# A minibinder against a DUF306 domain-containing protein

The surface this binder covers is a patch of loops and helical segments on a DUF306 domain-containing protein from Aeromonadaceae. Lysines and arginines line much of it, alongside a tyrosine, a histidine, a leucine and several small or polar residues.

Target sequence: MSFLQIELTQGNINQGHFYLQDCHHFFPAACLGGKNKSLAGVSVSVMFDGTGESVETDIDATKRLFRGARGQSKRFLSFFNCKAGDTIYIQQDVSGNYRVSTRKPQ

Starting binder, 73 residues: DEEEFLQEAGFFEYQERLAEKFAKAKKEFLKEGYSEEEFEKFIDAYYEGDISFKELVKLLGNISPILAKILLQ

The predicted pose of the binder on its target:
């Protein structure tokens, strides 16, 4: 089962987000949007561990971010008191939805 | 491949430097008497793709030329 492993930087913590490394290979091509909202791709469902929040968002492939998940990402990182050097994981579940967590997928 | 790897390395360096500029700009923005919430609205608009980096620099520069200078360093 594939997953993204993301090591957080101080910049990530300061801005309350994380970058989707390898997004071109991990997400469906239709969901990879352009640099502004008018070029948004098809949305995926993303659930955040801890806070239990979900959001429908595409991926901004230029900035490598979940475009519509800024609030949820900030609250997720805060909930787990994440620091630079910590690792988070993104995995697609059996339903095809995405889950963000602090525990390495089994 | 190697070209994709170099773009990846350049991407992270650029984003980290940008994040540092935003942190510095935030401190200066707060010194001008504005709220953290107001600053974050500008930054969110940029990351969500509502405005470009050039538009962000222009908007913050209208508040204080120091903010534009920080972002353009």
């Amino acid at each position: 089962m594939s997953f993204l492993q993301i090591e957080l930087t101080q910049g990530n913590i300061n801005q309350g987000h994380f970058y989707l490394q390898d997004c071109h290979h991990f997400f469906p091509a239709a969901c990879l949007g352009g640099k502004n909202k008018s070029l948004a791709g098809v949305s995926v469902s993303v659930m955040f561990d801890g806070t239990g929040e979900s959001v429908e968002t595409d991926i901004d492939a230029t900035k490598r971010l979940f475009r519509g998940a800024r609030g949820q990402s900030k609250r997720f990182l805060s909930f787990f008191n994440c620091k630079a050097g910590d690792t988070i994981y993104i995995q697609q579940d059996v339903s095809g939805n995405y889950r963000v967590s602090t525990r390495k997928p089994q | 491949d190697e070209e994709e790897f170099l773009q990846e390395a350049g991407f992270f360096e650029y984003q980290e430097r940008l994040a540092e500029k935003f942190a510095k700009a935030k401190k200066e923005f707060l010194k001008e008497g504005y709220s953290e919430e107001e600053f974050e609205k500008f930054i969110d608009a940029y990351y969500e793709g509502d405005i470009s980096f050039k538009e962000l620099v222009k908007l913050l520069g209208n508040i204080s030329p120091i903010l534009a200078k920080i972002l353009l360093q």

All structures and outcomes here come from computation, not experiment. Each candidate is made from the current lead, initially the starting binder, and swaps always refer to binder residues.

## p.Glu16Tyr + p.Glu48Arg

Binder Glu16, in helix 1, hydrogen-bonds to target Thr9 and the Gly11 backbone. Glu48, in helix 2, rests against target Arg70. Versus the current lead, this candidate is predicted to bind far worse. No reliable pose emerges. Tyrosine may be too bulky for the polar niche, and arginine brings positive charge to an already basic surface.

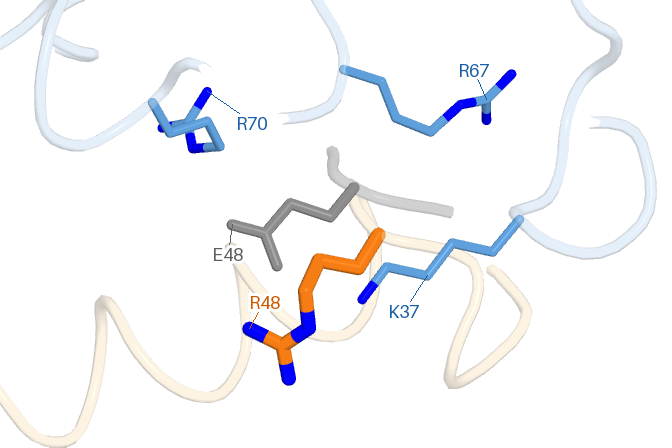
The p.Glu48Arg swap, overlaid on the lead's pose near target Lys37, Arg67 and Arg70, with the old side chain gray, the new one orange and target residues blue. The close-ups each come from a single predicted structure, whose polar contacts are dashed; a bond that most other predictions lack is treated as absent in the text.

## p.Gln15Lys + p.Glu48Ser

Binder Gln15, in helix 1, lies against target Tyr19 and hydrogen-bonds to it, while Glu48 meets target Arg70. Modelled binding moves sharply downward, and the binder's placement becomes uncertain. Lysine cannot accept hydrogen bonds as glutamine does, and both swaps make the binder more positive, which probably suits this patch poorly.

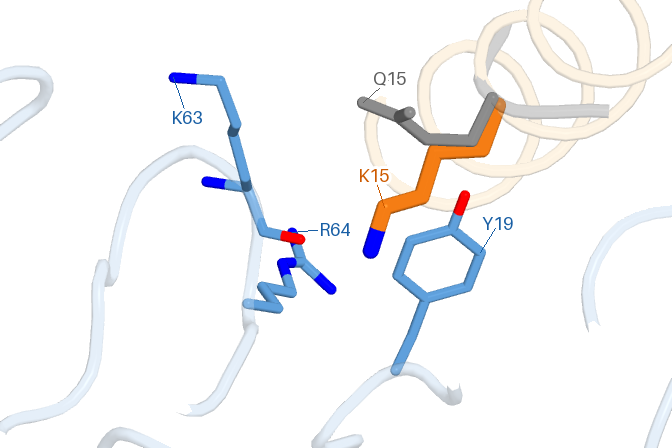
The p.Gln15Lys swap, overlaid on the lead's pose near target Tyr19, Lys63 and Arg64.

## p.Phe12Gly + p.Asp44Gln

Binder Phe12, in a loop, covers target Tyr19 and Gln21. Asp44, in helix 2, forms salt bridges with target Arg70 and Lys74. The variant is expected to be a much weaker binder, with no well-defined docking. Neutral glutamine cannot form salt bridges, and glycine may loosen the loop.

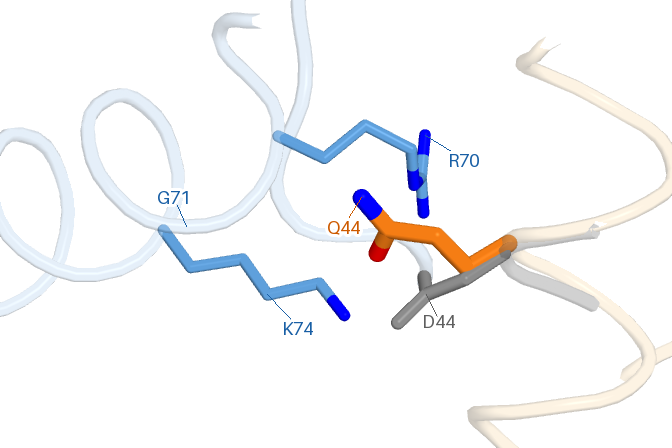
The p.Asp44Gln swap, overlaid on the lead's pose near target Arg70, Gly71 and Lys74.

## p.Glu8Met + p.Asp50Glu

Both are binder loop positions: Glu8 pairs with target Arg64, and Asp50 with target Lys37. For predicted binding, the swaps are essentially inconsequential, and the lead stays. Met8 only grazes Arg64, while Glu50 keeps the packing and salt bridge with Lys37. The Arg64 pairing therefore looks dispensable, and either acid seems to serve at position 50.

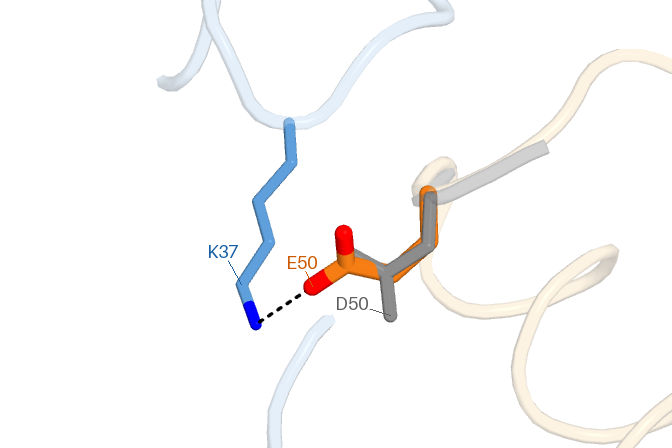
The p.Asp50Glu swap beside target Lys37.

## p.Phe11Glu + p.Tyr47Lys

Binder Phe11, in a loop, nestles against target Tyr19, Lys63 and Arg64. Tyr47, in helix 2, spans target Gln15, His17, Leu65 and Arg70. This candidate binds far worse in the model and finds no dependable orientation. Both broad rings give way to charged chains, and Lys47 would probably be repelled by Arg70.

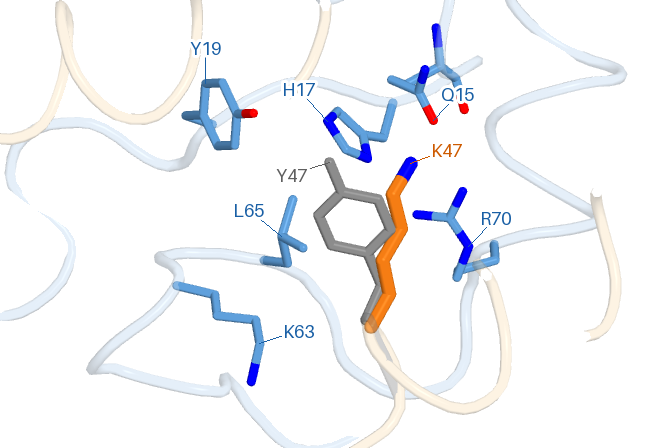
The p.Tyr47Lys swap, overlaid on the lead's pose among target Gln15, His17, Tyr19, Lys63, Leu65 and Arg70.

## p.Glu16Tyr + p.Tyr46Glu

Binder Glu16 bonds to target Thr9 and Gly11, and Tyr46, in helix 2, leans on target Lys63. Computed binding drops steeply, leaving the pose unresolved. An acid near a lysine might seem attractive, but it sacrifices the ring's packing. Tyr16 recurs here with a different partner, which casts suspicion on it without isolating it.

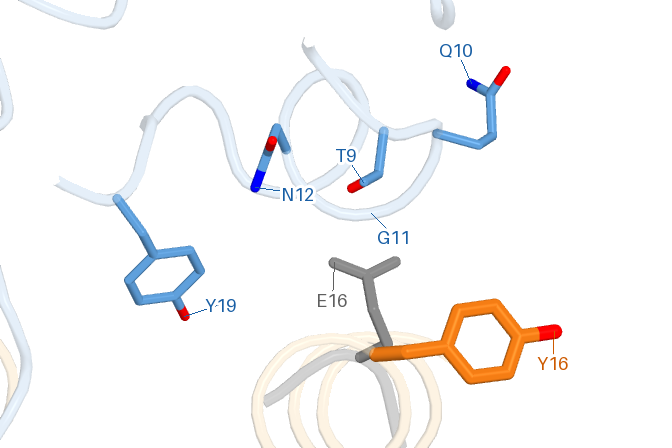
The p.Glu16Tyr swap near target Thr9, Gln10, Gly11, Asn12 and Tyr19.

## p.Phe12Gly + p.Glu48Gln

Binder Phe12 contacts target Tyr19 and Gln21, and Glu48 contacts target Arg70. The result is a far weaker predicted binder, without a trustworthy pose. Glutamine keeps glutamate's shape, so lost charge may matter, although a more flexible loop from Gly12 is just as plausible.

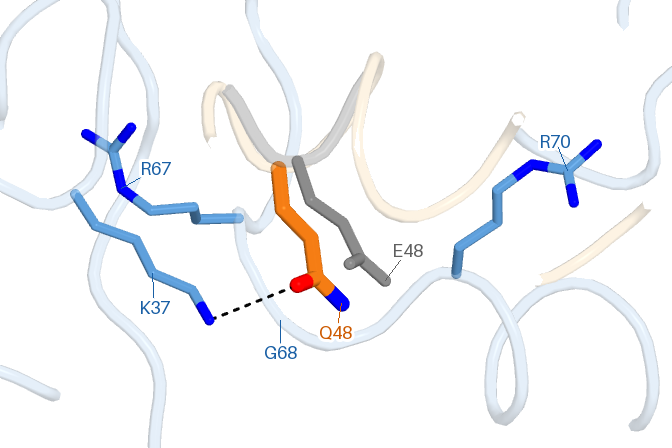
The p.Glu48Gln swap near target Lys37, Arg67, Gly68 and Arg70.

## p.Glu16Asn + p.Asp44Ser

Binder Glu16 reaches target Thr9 and Gly11, while Asp44 pairs with target Arg70 and Lys74. The swaps are predicted to be very harmful, and no convincing complex forms. Both replacements are polar but shorter and uncharged, suggesting that polarity alone is insufficient at one or both sites.

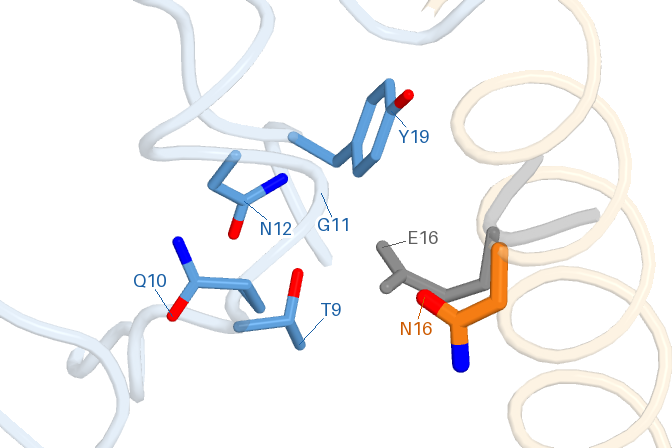
The p.Glu16Asn swap, overlaid on the lead's pose near target Thr9, Gln10, Gly11, Asn12 and Tyr19.

## p.Asp44Glu + p.Tyr47Glu

Binder Asp44 bridges target Arg70 and Lys74, and Tyr47 covers the neighboring patch around target Leu65. Versus the current lead, the candidate is computed to bind worse.

Glu44 lies against Arg70 but loses the salt bridges. Glu47 hydrogen-bonds to target His17, packs against Leu65 and pairs with Arg70, but no longer covers target Gln15. Binder Glu40 also pairs with Arg70, while Glu48 leaves it for target Lys37. The new charge pairs apparently do not repay the lost ring and the lost Asp44 geometry.

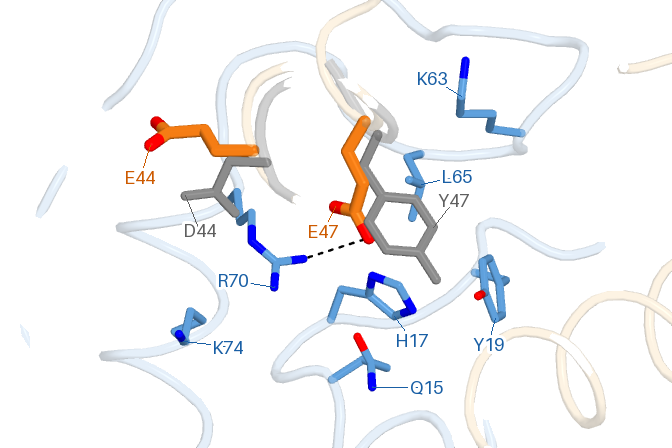
The p.Asp44Glu + p.Tyr47Glu swaps among target Gln15, His17, Tyr19, Lys63, Leu65, Arg70 and Lys74.

## p.Phe11Arg + p.Glu16Leu

Binder Phe11 sits against target Tyr19, Lys63 and Arg64, and Glu16 bonds to target Thr9 and Gly11. Modelled binding falls a long way, with the docking left in doubt. Arginine would face like charges, and leucine's side chain cannot hydrogen-bond, so either could be responsible.

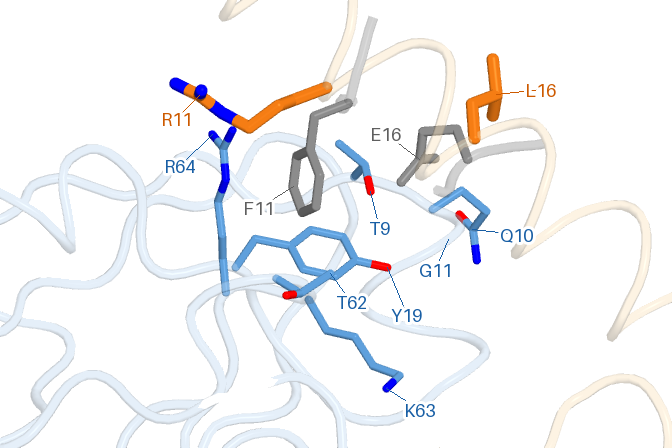
The p.Phe11Arg + p.Glu16Leu swaps, overlaid on the lead's pose near target Thr9, Gln10, Gly11, Tyr19, Thr62, Lys63 and Arg64.

## p.Phe11Tyr + p.Tyr47Val

Binder Phe11 adjoins target Tyr19, Lys63 and Arg64, while Tyr47 stretches from target Gln15 to Arg70. This variant is expected to be a much weaker binder, and its position cannot be pinned down. Valine is probably too short to cover that patch, though the added hydroxyl at position 11 may contribute.

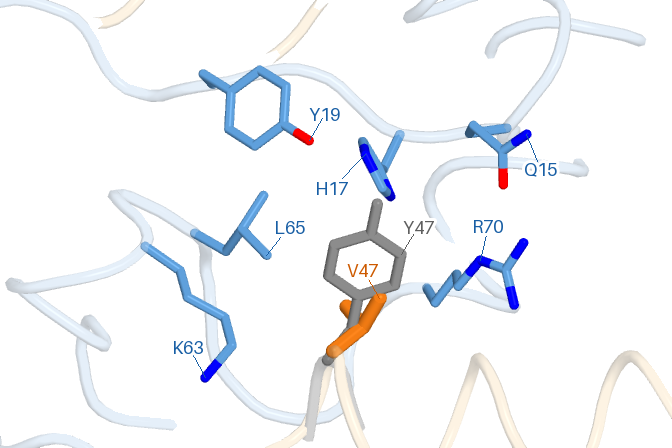
The p.Tyr47Val swap among target Gln15, His17, Tyr19, Lys63, Leu65 and Arg70.

## p.Glu40Asp + p.Tyr47Lys

Binder Glu40, in helix 2, just brushes target Lys74, whereas Tyr47 lies across target Gln15, His17, Leu65 and Arg70. For predicted binding, the pair is severely harmful, and no settled pose results. Shortening a peripheral acid is a mild change, so lysine beside Arg70 is the likelier cause.

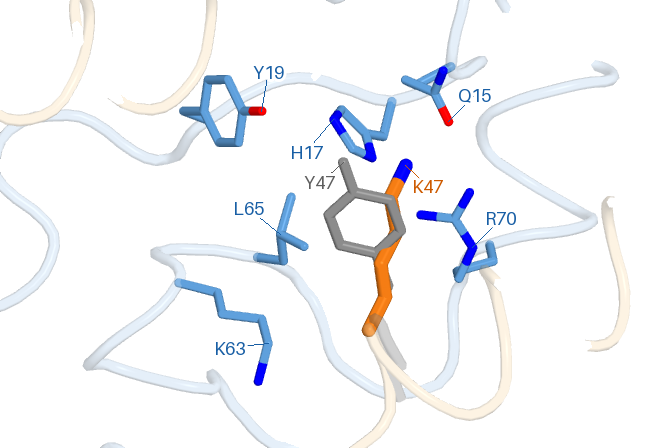
The p.Tyr47Lys swap, overlaid on the lead's pose beside target Gln15, His17, Tyr19, Lys63, Leu65 and Arg70.

## p.Phe22Tyr + p.Glu40Leu

Binder Phe22, in helix 1, rests on target Gln15, and Glu40 skims target Lys74. The candidate is predicted to bind about as well as the current lead, which is retained.

Tyr22 preserves the packing, and Leu40 lightly touches target Asn14 and Gln15. Binder Tyr47 gains contact with target Lys63, while the hydrogen bonds from Glu16 to target Gly11 and from Gly49 to target Lys37 disappear. Both swapped positions seem to have some latitude.

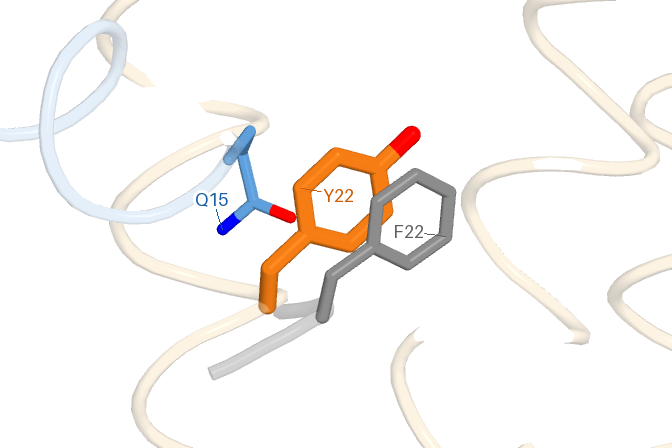
The p.Phe22Tyr swap beside target Gln15.

## p.Glu16Lys + p.Glu48Ala

Binder Glu16 engages target Thr9 and Gly11, and Glu48 meets target Arg70. Computed binding moves far downward, with no credible arrangement of the partners. Lysine cannot accept the hydrogen bonds that glutamate can, and alanine removes another acid from a binder facing basic residues.

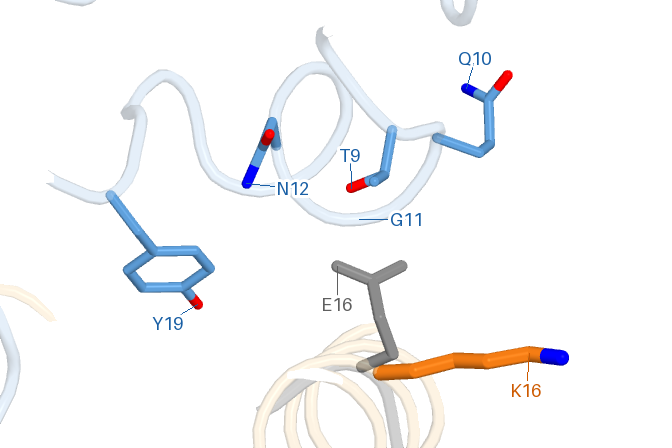
The p.Glu16Lys swap, overlaid on the lead's pose near target Thr9, Gln10, Gly11, Asn12 and Tyr19.

## p.Glu8Arg + p.Gly49Ala

Binder Glu8 pairs with target Arg64, and Gly49, in the loop after helix 2, makes a backbone-to-backbone hydrogen bond with target Lys37. The variant is a much weaker binder in the model.

Arg8 holds no lasting contact, and Ala49 presses on target Asn36 without the backbone bond. Earlier candidates lost either interaction at little predicted cost, so repulsion from Arg64 or crowding by the new methyl group is a more likely explanation.

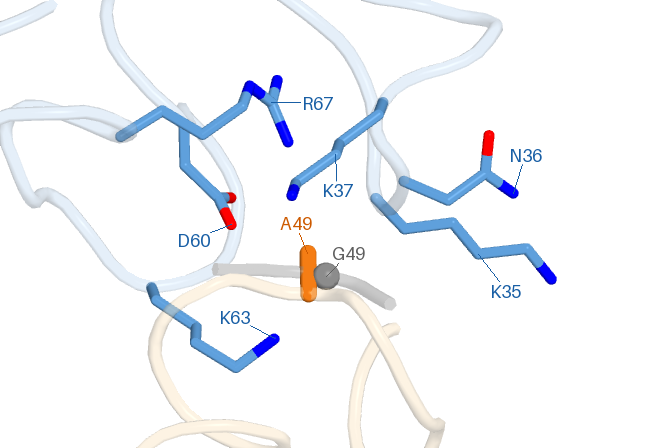
The p.Gly49Ala swap near target Lys35, Asn36, Lys37, Asp60, Lys63 and Arg67.

## p.Phe12Ser + p.Ala23Glu

Binder Phe12 covers target Tyr19 and Gln21, while Ala23, in helix 1, makes no persistent contact. For predicted binding, the swaps are beneficial, and this candidate becomes the current lead.

Ser12 makes no regular contact with the target, but Glu23 packs against target Asn14 and hydrogen-bonds to target Gln15. That added reach may explain the gain, though neither swap is tested alone. The ring at position 12 appears dispensable, so the Gly12 setbacks more likely reflect flexibility or the accompanying loss of an acid.

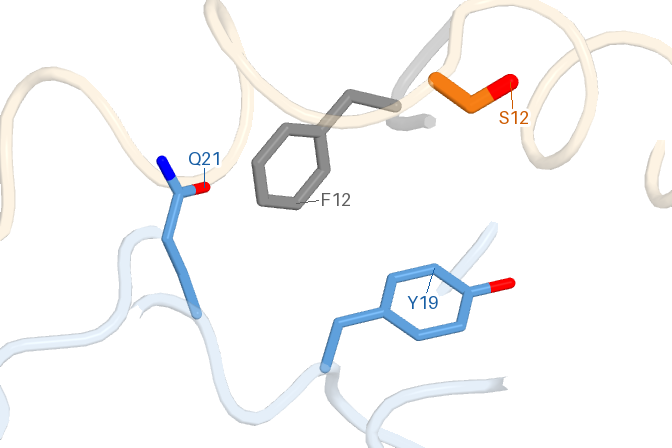
The p.Phe12Ser swap near target Tyr19 and Gln21.

## p.Phe11Pro + p.Ser52Asp

Binder Phe11 began against target Tyr19, Lys63 and Arg64, and the loop residue Ser52 has no consistent target contact. Versus the current lead, the candidate is predicted to bind better, and both swaps are carried forward.

Pro11 packs against target Thr9 and Tyr19. Binder Gln15 trades its hydrogen bond with Tyr19 for one to the target Lys63 backbone, and Glu16 now packs against Tyr19 and bonds to it. Binder Asp44 loses its packing on target Arg70 and its salt bridge to Lys74. Compact, rigid proline may let helix 1 settle more snugly. Asp52 remains out of contact, but its charge could help from a distance.

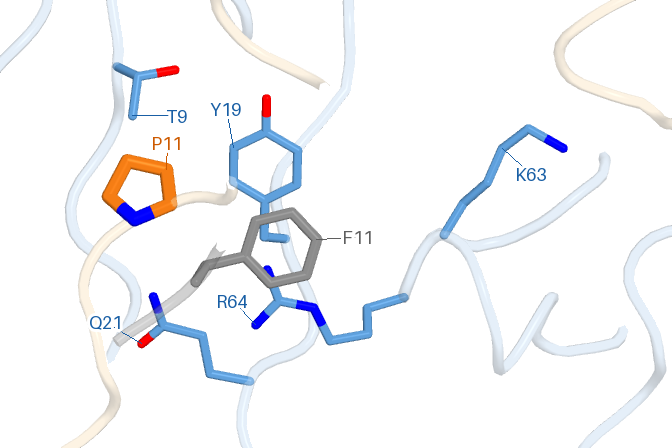
The p.Phe11Pro swap near target Thr9, Tyr19, Gln21, Lys63 and Arg64.

## The resulting design

The best design overall carries p.Phe11Pro + p.Phe12Ser + p.Ala23Glu + p.Ser52Asp. It is predicted to bind far better than the starting binder, through a confidently modelled interface.

Final sequence: DEEEFLQEAGPSEYQERLAEKFEKAKKEFLKEGYSEEEFEKFIDAYYEGDIDFKELVKLLGNISPILAKILLQ

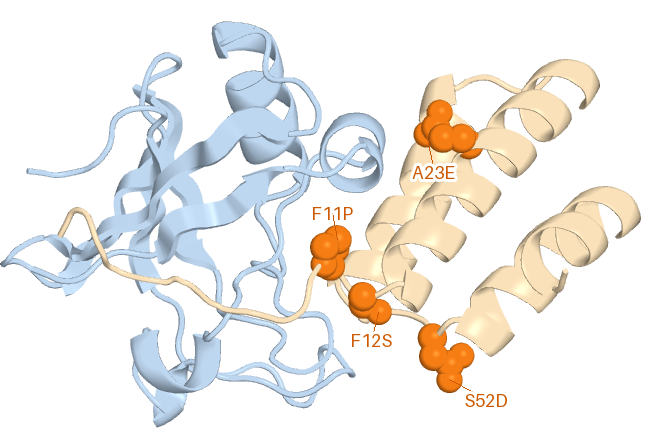
The whole final complex, with the target pale blue, the binder pale orange and side chains that differ from the start as orange spheres.

## What this target wants

The predictions favor an acidic binder face with well-placed packing groups, although paired swaps leave individual contributions inferred. In and just after helix 2, binder Glu40 and Asp44 pair with target Arg70, Glu40 also with Lys74, and Glu48 and Asp50 with Lys37. Position 50 accepts either acid, and position 40 tolerates leucine. Binder Tyr47 supplies a broad ring across target Gln15, His17, Leu65 and Arg70, Tyr46 rests on target Lys63, and Gly49 lets the backbone approach target Lys37.

On the helix 1 side, the predictions favor long hydrogen-bonding side chains: binder Gln15 for the target Lys63 backbone, Glu16 for target Thr9, Gly11 and Tyr19, and Glu23 for target Gln15. Either phenylalanine or tyrosine suits position 22, while proline at 11 and serine at 12 suit the loop.

The predictions argue against adding lysine or arginine to this face, neutralizing Asp44 or Glu48, replacing Glu16, or giving up the ring of Tyr47. Binder Glu8 ends up close to the like-charged target Asp22, so a neutral residue there is worth testing.